Designing a minibinder against YbeY

A tyrosine flanked by two arginines, an aromatic ring between two positive charges, marks the site on our target, the endoribonuclease YbeY from Nitrospirota. We followed a 67-residue minibinder through a series of swaps, comparing each candidate with the reference, the best design up to that point. Every structure and outcome here was computed, so what we say about binding is prediction and was never measured.

The target sequence: MKKSAVIIRIKDNQRKQKLATARIKSKLRVLLTSLGLPEAELSILFIGDHAMRSLNRRYRGKDKATDVLSFPMREGAFSSVQPHILGDIVISIPTALNQAKKAASPLSREIDRLLVHGLLHLVGHDHEQSRRGAETMKKKERKLLKRLRQ

The starting binder: MDLSNIRFNVAGNEFTLEQLIRIARADLEDAERDGDEDSEFIFSRFLERFYRQLKALLQEEAKEAQQ

The predicted pose of the binder on its target:
């Protein structure tokens, strides 16, 4: 029996932390299945603060590093042609590490949080446009994170 | 369909596909000039995806024109 599968591409372009990319892929498959996207294509890029600062400046107009950026590919007429391509999630590992330290939490837990957050943005959820939208996104984040802790 | 009217939401801002391609090409050139391998990889992947999107849209437009 041939099963349809997600396509998950991970590139680790930082050297500060060794990442368990196979485990991250496994978690992303769980998340995509939970979202009803079992054949999606998703790209994850782990980078440093310098490259993240450049991206954030270019696309958000903010000259500073941030923890995660999402680059969705499911828009308008394109979504009817290649609906399986979700886009890219870009995470700064130095920023994630600092946030994990401040929260007294493992880096892997912070990466899970950032991946869930970025993925929900890729599929069109906004968390800060309205109070109802923000509450809905937080609820979905908690559900998805709970699935990863199972 | 008019490709200049199609908008993409990237990191909370709206862009046309042409704008996305132009930005990524400029950023790739800058990254190559600066020897910034991380940015070079990022923007080359973005360009690959944007050109795939452009190709798909042009192919769909050609099918519609035949009907």
């Amino acid at each position: 029996m041939k099963k349809s599968a997600v396509i998950i591409r991970i590139k680790d372009n930082q050297r500060k932390q060794k990442l368990a990319t196979a485990r991250i892929k496994s978690k992303l498959r769980v998340l995509l299945t939970s979202l009803g996207l079992p054949e999606a294509e998703l790209s994850i890029l782990f980078i440093g603060d310098h490259a993240m600062r450049s991206l954030n400046r270019r696309y958000r107009g903010k000259d500073k590093a941030t923890d995660v950026l999402s680059f969705p590919m499911r828009e308008g007429a394109f979504s009817s042609v290649q609906p399986h391509i979700l886009g890219d999630i870009v995470i700064s590992i130095p920023t994630a590490l600092n946030q994990a330290k401040k929260a007294a939490s493992p880096l892997s837990r912070e990466i899970d949080r950032l991946l869930v957050h970025g993925l929900l943005h890729l599929v069109g959820h906004d968390h800060e446009q309205s109070r109802r939208g923000a509450e809905t996104m937080k609820k979905k984040e908690r559900k998805l994170l709970k699935r990863l802790r199972q | 369909m008019d490709l200049s009217n199609i908008r993409f939401n990237v990191a909370g801002n709206e862009f046309t596909l042409e704008q996305l391609i132009r930005i990524a090409r400029a950023d790739l050139e800058d990254a190559e000039r600066d020897g910034d391998e991380d940015s070079e990889f990022i923007f080359s992947r973005f360009l690959e995806r944007f050109y795939r999107q452009l190709k798909a849209l042009l192919q769909e437009e050609a099918k519609e024109a035949q009907q």

This binder was our first reference, and the prediction could not place it on the target with confidence. Swaps always refer to binder residues.

1. We began with A11G, in a binder loop, where the alanine had no contacts we could trust. The candidate ranked about level with the reference and was set aside. The glycine just grazed the target's R60, so removing a methyl group apparently made little difference.

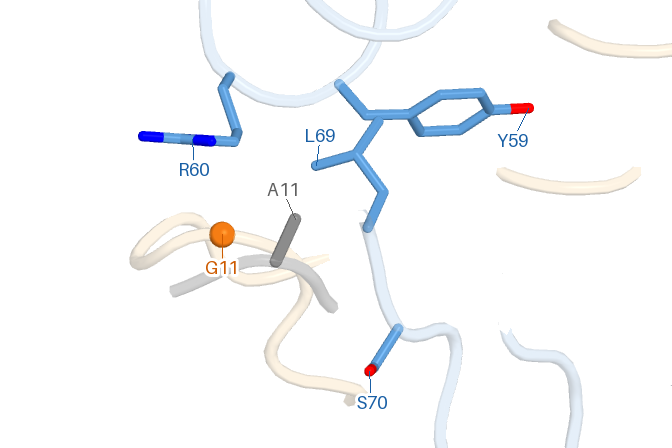
A11G near the target's Y59, R60, L69 and S70, with the old side chain in gray, the new one in orange and target residues in blue. Throughout, dashed lines are the polar contacts of just the one model drawn; the text counts only contacts that most of the models share.

2. L57R put a long, charged side chain on the binder's second helix, replacing a leucine with no known partner. The prediction hardly moved, and the reference stayed. The binder still lacked a reliable placement, so the tie said little about what this position preferred.

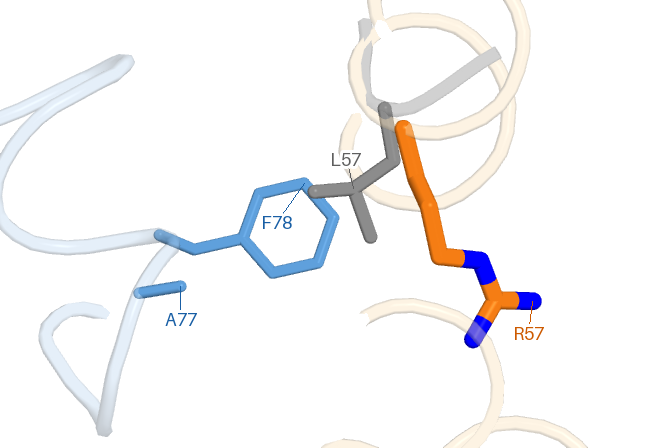
L57R shown with the target's A77 and F78.

3. A11R returned to the loop alanine, still without dependable contacts. The predicted effect was negative. No trustworthy pose emerged, but a large positive side chain may have been unwelcome near the target's arginine-rich stretch, where a small glycine had been tolerated.

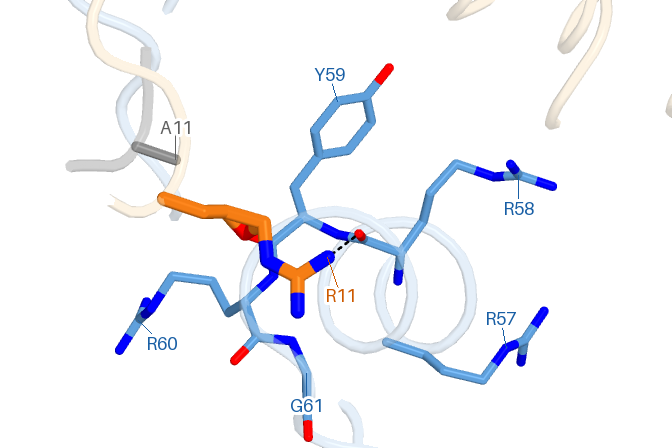
A11R with the target's R57, R58, Y59, R60 and G61, the old binder laid onto the new pose.

4. Next came Q53H, on the second helix, where the glutamine had no established contact. The two designs ranked about the same, and we kept the glutamine. Trading a flexible amide for a polar ring left the binder's position just as uncertain.

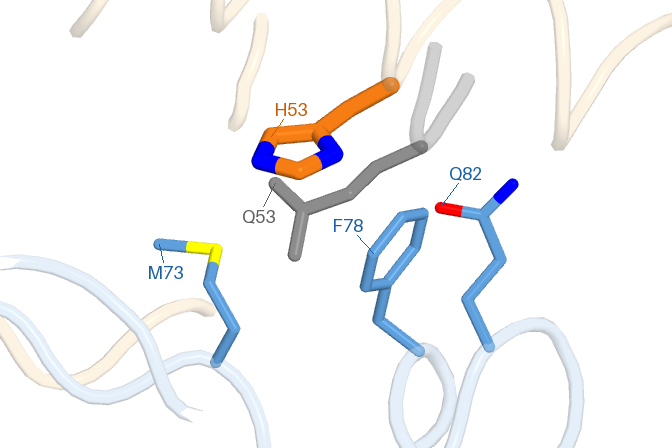
Q53H alongside the target's M73, F78 and Q82.

5. R7H replaced an arginine in a loop near the binder's N-terminus, again with no partner we could assign. The predicted effect was neutral. The histidine shortened the side chain and removed most of its charge, yet the pose remained unresolved and the swap was dropped.

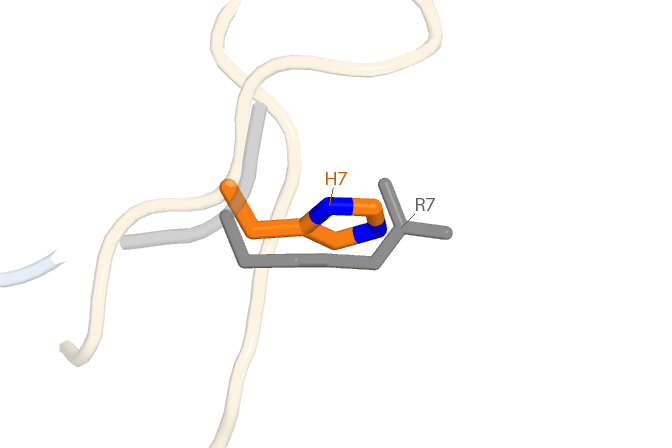
R7H, with no target residue near enough to be drawn.

6. A11S added a hydroxyl to the loop alanine, whose contacts were still unknown. This candidate finished roughly even and was not adopted. It had no reliable pose either, but the series suggested that position 11 accepted small side chains more readily than arginine.

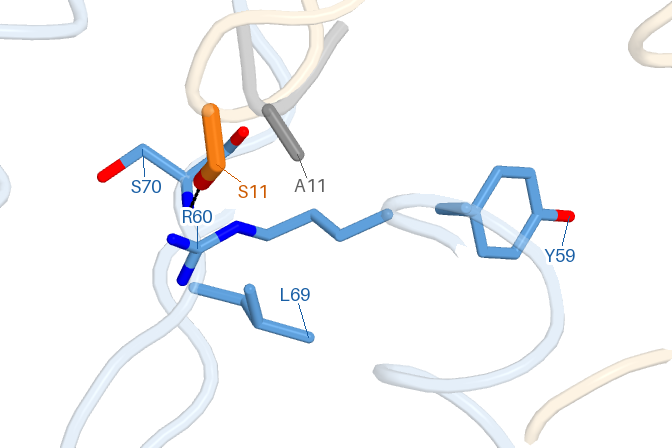
A11S near the target's Y59, R60, L69 and S70.

7. D38E lengthened an acidic side chain early in the second helix, one with no firm contact to lose. The ranking stayed essentially where it was, as did the reference. The same charge with slightly longer reach did not settle the binder on the target.

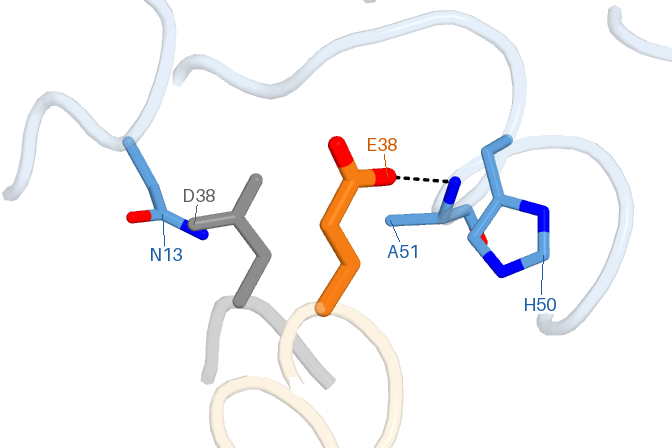
D38E with the target's N13, H50 and A51.

8. R52T exchanged a second-helix arginine, its partners undetermined, for a short, branched threonine. Neither design came out clearly ahead, so the arginine remained. With the placement still doubtful, we could not tell whether its charge mattered.

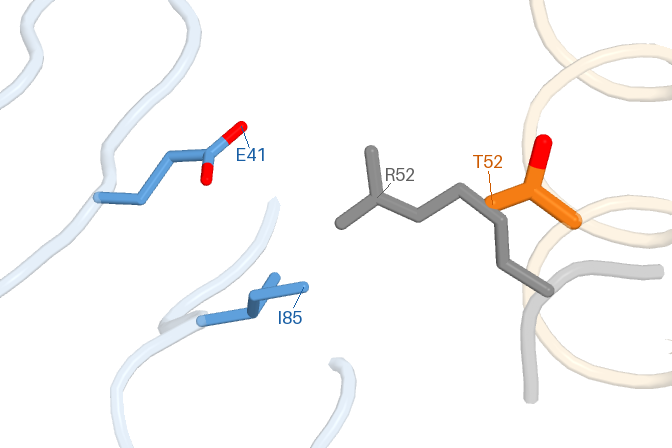
R52T beside the target's E41 and I85.

9. Moving to the first helix, D27Y replaced an aspartate that had no assignable contact. The candidate came out behind in the prediction. It gave up a negative charge for a bulky ring, plausibly a poor trade against so basic a target, though there was no dependable pose to confirm that.

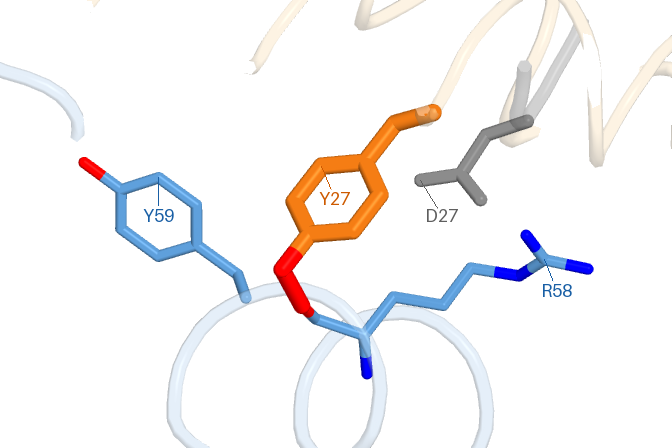
D27Y shown with the target's R58 and Y59.

10. D30N neutralized another first-helix aspartate, likewise without known contacts. We saw no real change in rank and left the reference alone. The asparagine made no persistent contact with the target, which may be why this charge seemed dispensable.

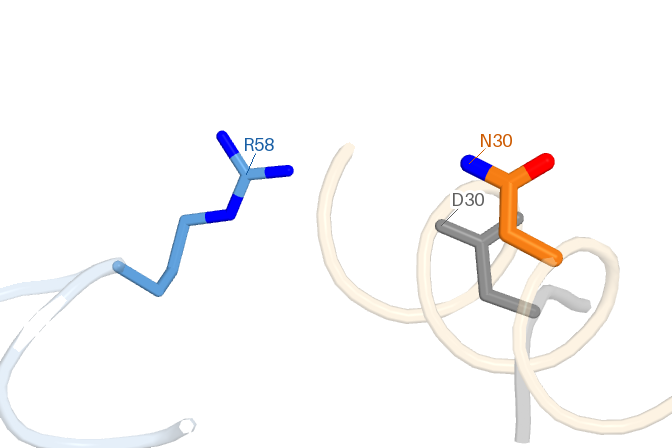
D30N and the target's R58.

11. F46K put a lysine in the middle of the second helix, in place of a phenylalanine we could not yet locate on the target. It ranked lower. The pose stayed uncertain, so we could only suppose that the hydrophobic ring had been useful to the fold or the interface.

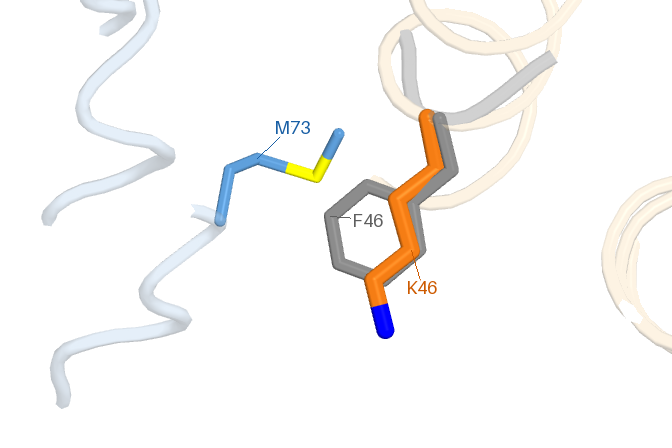
F46K with the target's M73, the old binder laid onto the new pose.

12. A56L enlarged an alanine late in the second helix, which had no reliable contacts. The modelled interface improved greatly, and this candidate became the reference. The binder now had a credible pose, with L56 resting against the target's F78 and Q82. Leucine suits a helix and reaches farther than alanine, so it probably supplied a hydrophobic anchor that fixed the binder's orientation.

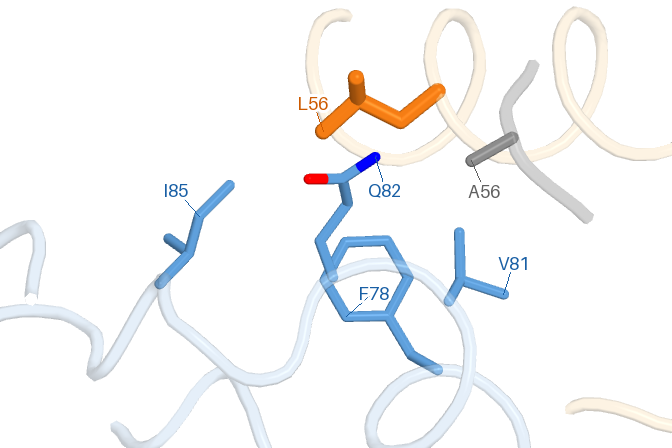
A56L among the target's F78, V81, Q82 and I85.

13. On that new reference, F43T replaced a second-helix phenylalanine that lay against the target's S54 and R58. The candidate ranked far lower, and we kept the ring. With threonine, the prediction no longer placed the binder reliably. A broad aromatic face can cover a helix surface and lie along an arginine, and threonine was probably too small for that, as well as less suited to a helix.

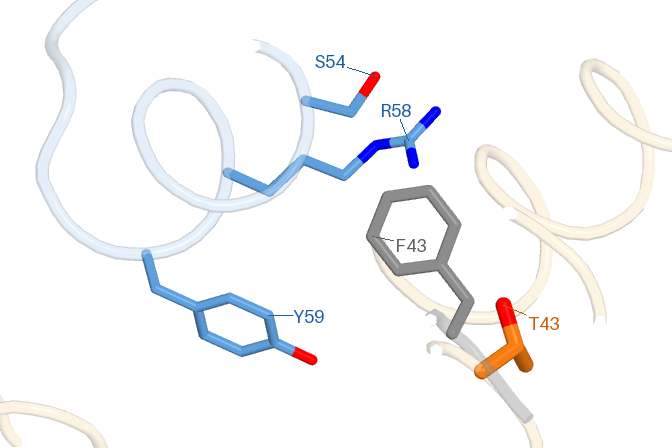
F43T with the target's S54, R58 and Y59.

14. F15Y added a hydroxyl to a ring on the binder's second strand, which made no lasting contact with the target. The predicted effect was positive, and the swap joined A56L in the reference. The tyrosine also stayed clear of the target, so contacts did not explain the gain. An effect on the binder's own fold was one possibility.

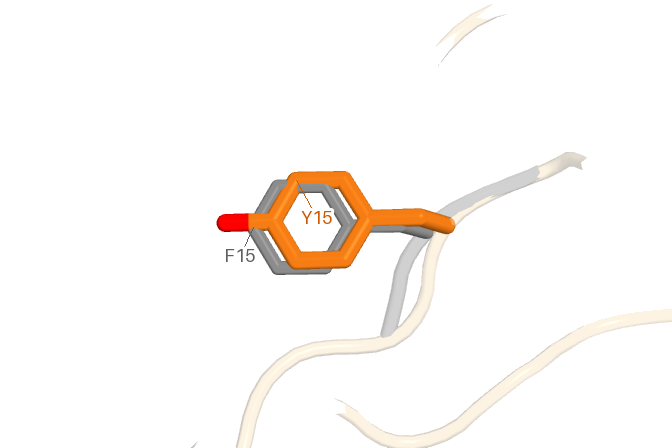
F15Y, with no target residue close enough to appear.

15. F46K came up again, now in a reference where the phenylalanine nestled against the target's L55, Y59 and F71. The modelled interface deteriorated sharply, and the swap was rejected. The binder lost its well-defined pose. Those target residues formed a greasy, aromatic patch, where a lysine would likely bury its charge without a partner. That reading also fitted the earlier loss from this swap.

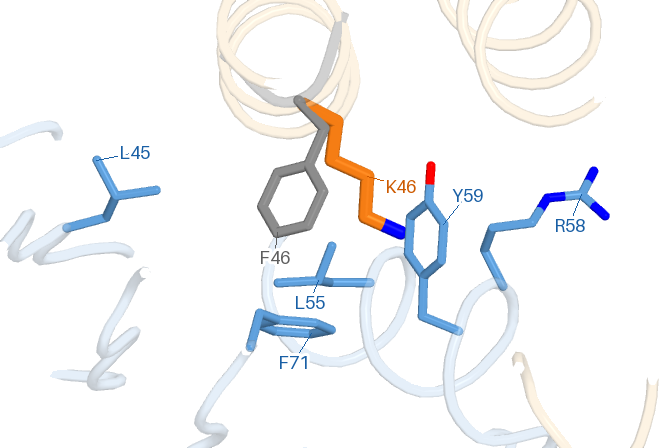
F46K with the target's L45, L55, R58, Y59 and F71, the variant laid onto the earlier design's pose.

16. D36S shortened an aspartate in the loop between the helices, which both hydrogen-bonded to the target's H50 and pressed against it. The candidate fell behind in the prediction, so the aspartate stayed. Serine kept the hydrogen bond but lost the packing. The smaller surface may have been responsible, or the missing negative charge beside the histidine.

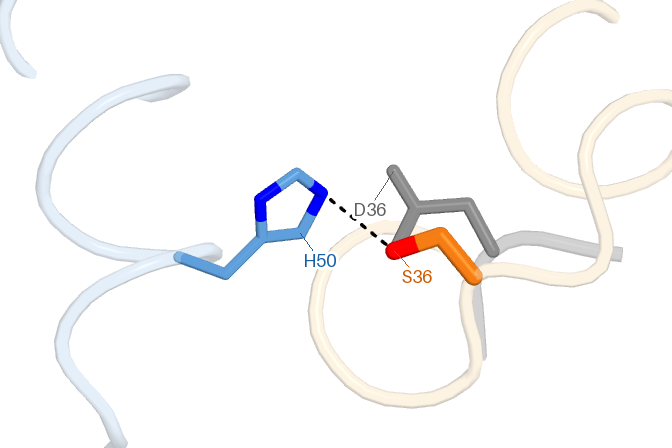
D36S next to the target's H50.

17. S39N changed a serine early in the second helix that hydrogen-bonded to the target's S54. This candidate ranked higher and became the reference. Asparagine bonded to the same residue, perhaps with better geometry from its longer amide, though the contacts alone did not explain the gain. Meanwhile the binder's D36 stopped packing against H50, which suggested that its charge had mattered more than its packing in the previous candidate.

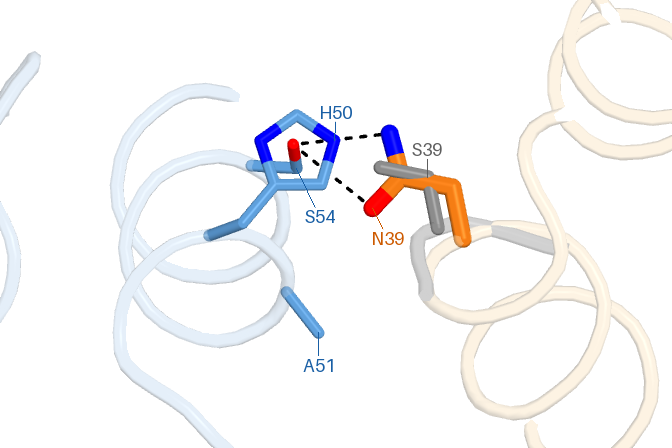
S39N with the target's H50, A51 and S54.

18. Q59A trimmed a glutamine late in the second helix that had no regular contact with the target. The predicted effect was negligible, and the swap was not kept. Alanine found no partner either, as we might expect for a position outside the interface.

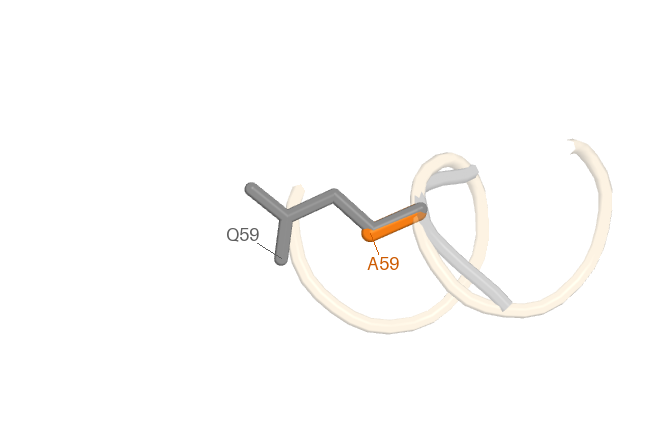
Q59A, with no target residue within drawing range.

The best design overall carried F15Y+S39N+A56L. It ranked far higher than the start and had a confidently predicted interface.

Its sequence: MDLSNIRFNVAGNEYTLEQLIRIARADLEDAERDGDEDNEFIFSRFLERFYRQLKLLLQEEAKEAQQ

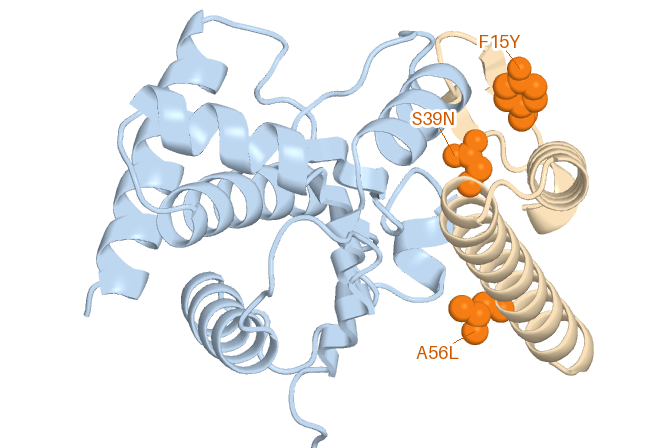
The whole final complex, with the target in pale blue, the binder in pale orange and the side chains that differ from the start as orange spheres.

So what did this target want? The predictions favored a helix presenting large hydrophobic side chains to two patches. At the first, the binder's F46 met the target's L55, Y59 and F71, and the binder's F43 lay on the target's S54. The binder's V10 and F50 also covered the target's Y59, the tyrosine we began with, while its F41 and I42 reached the target's I47. At the second patch, the binder's Q53, L56 and L57 gathered on the target's F78. The strongest evidence was for aromatic rings at binder positions 43 and 46 and a leucine-sized side chain at 56.

Around these patches, the predictions favored matching polar groups: an aspartate at binder position 36 for the target's H50, and an asparagine at 39 for its S54. The model also showed salt bridges from the binder's D27, D38, R49 and R52 to the target's R58, R15, D88 and E41, respectively, with R49 hydrogen-bonding to the backbone of the target's F71 and P72 as well. The first of those bridges offered a likely reason why D27Y had fallen behind. Away from the interface, tyrosine was preferred at binder position 15.

The predictions argued against lysine in the aromatic patch, shrinking the side chains at binder positions 36 or 43, tyrosine at 27, and arginine at 11, which sat against the target's R60. Like charges remained close, the binder's R45 to the target's K11 and its R52 to the target's R9, though no candidate showed that relieving them helped. Finally, ties obtained before the binder had a credible pose were weak evidence of tolerance, since several of those positions ended up in the modelled interface.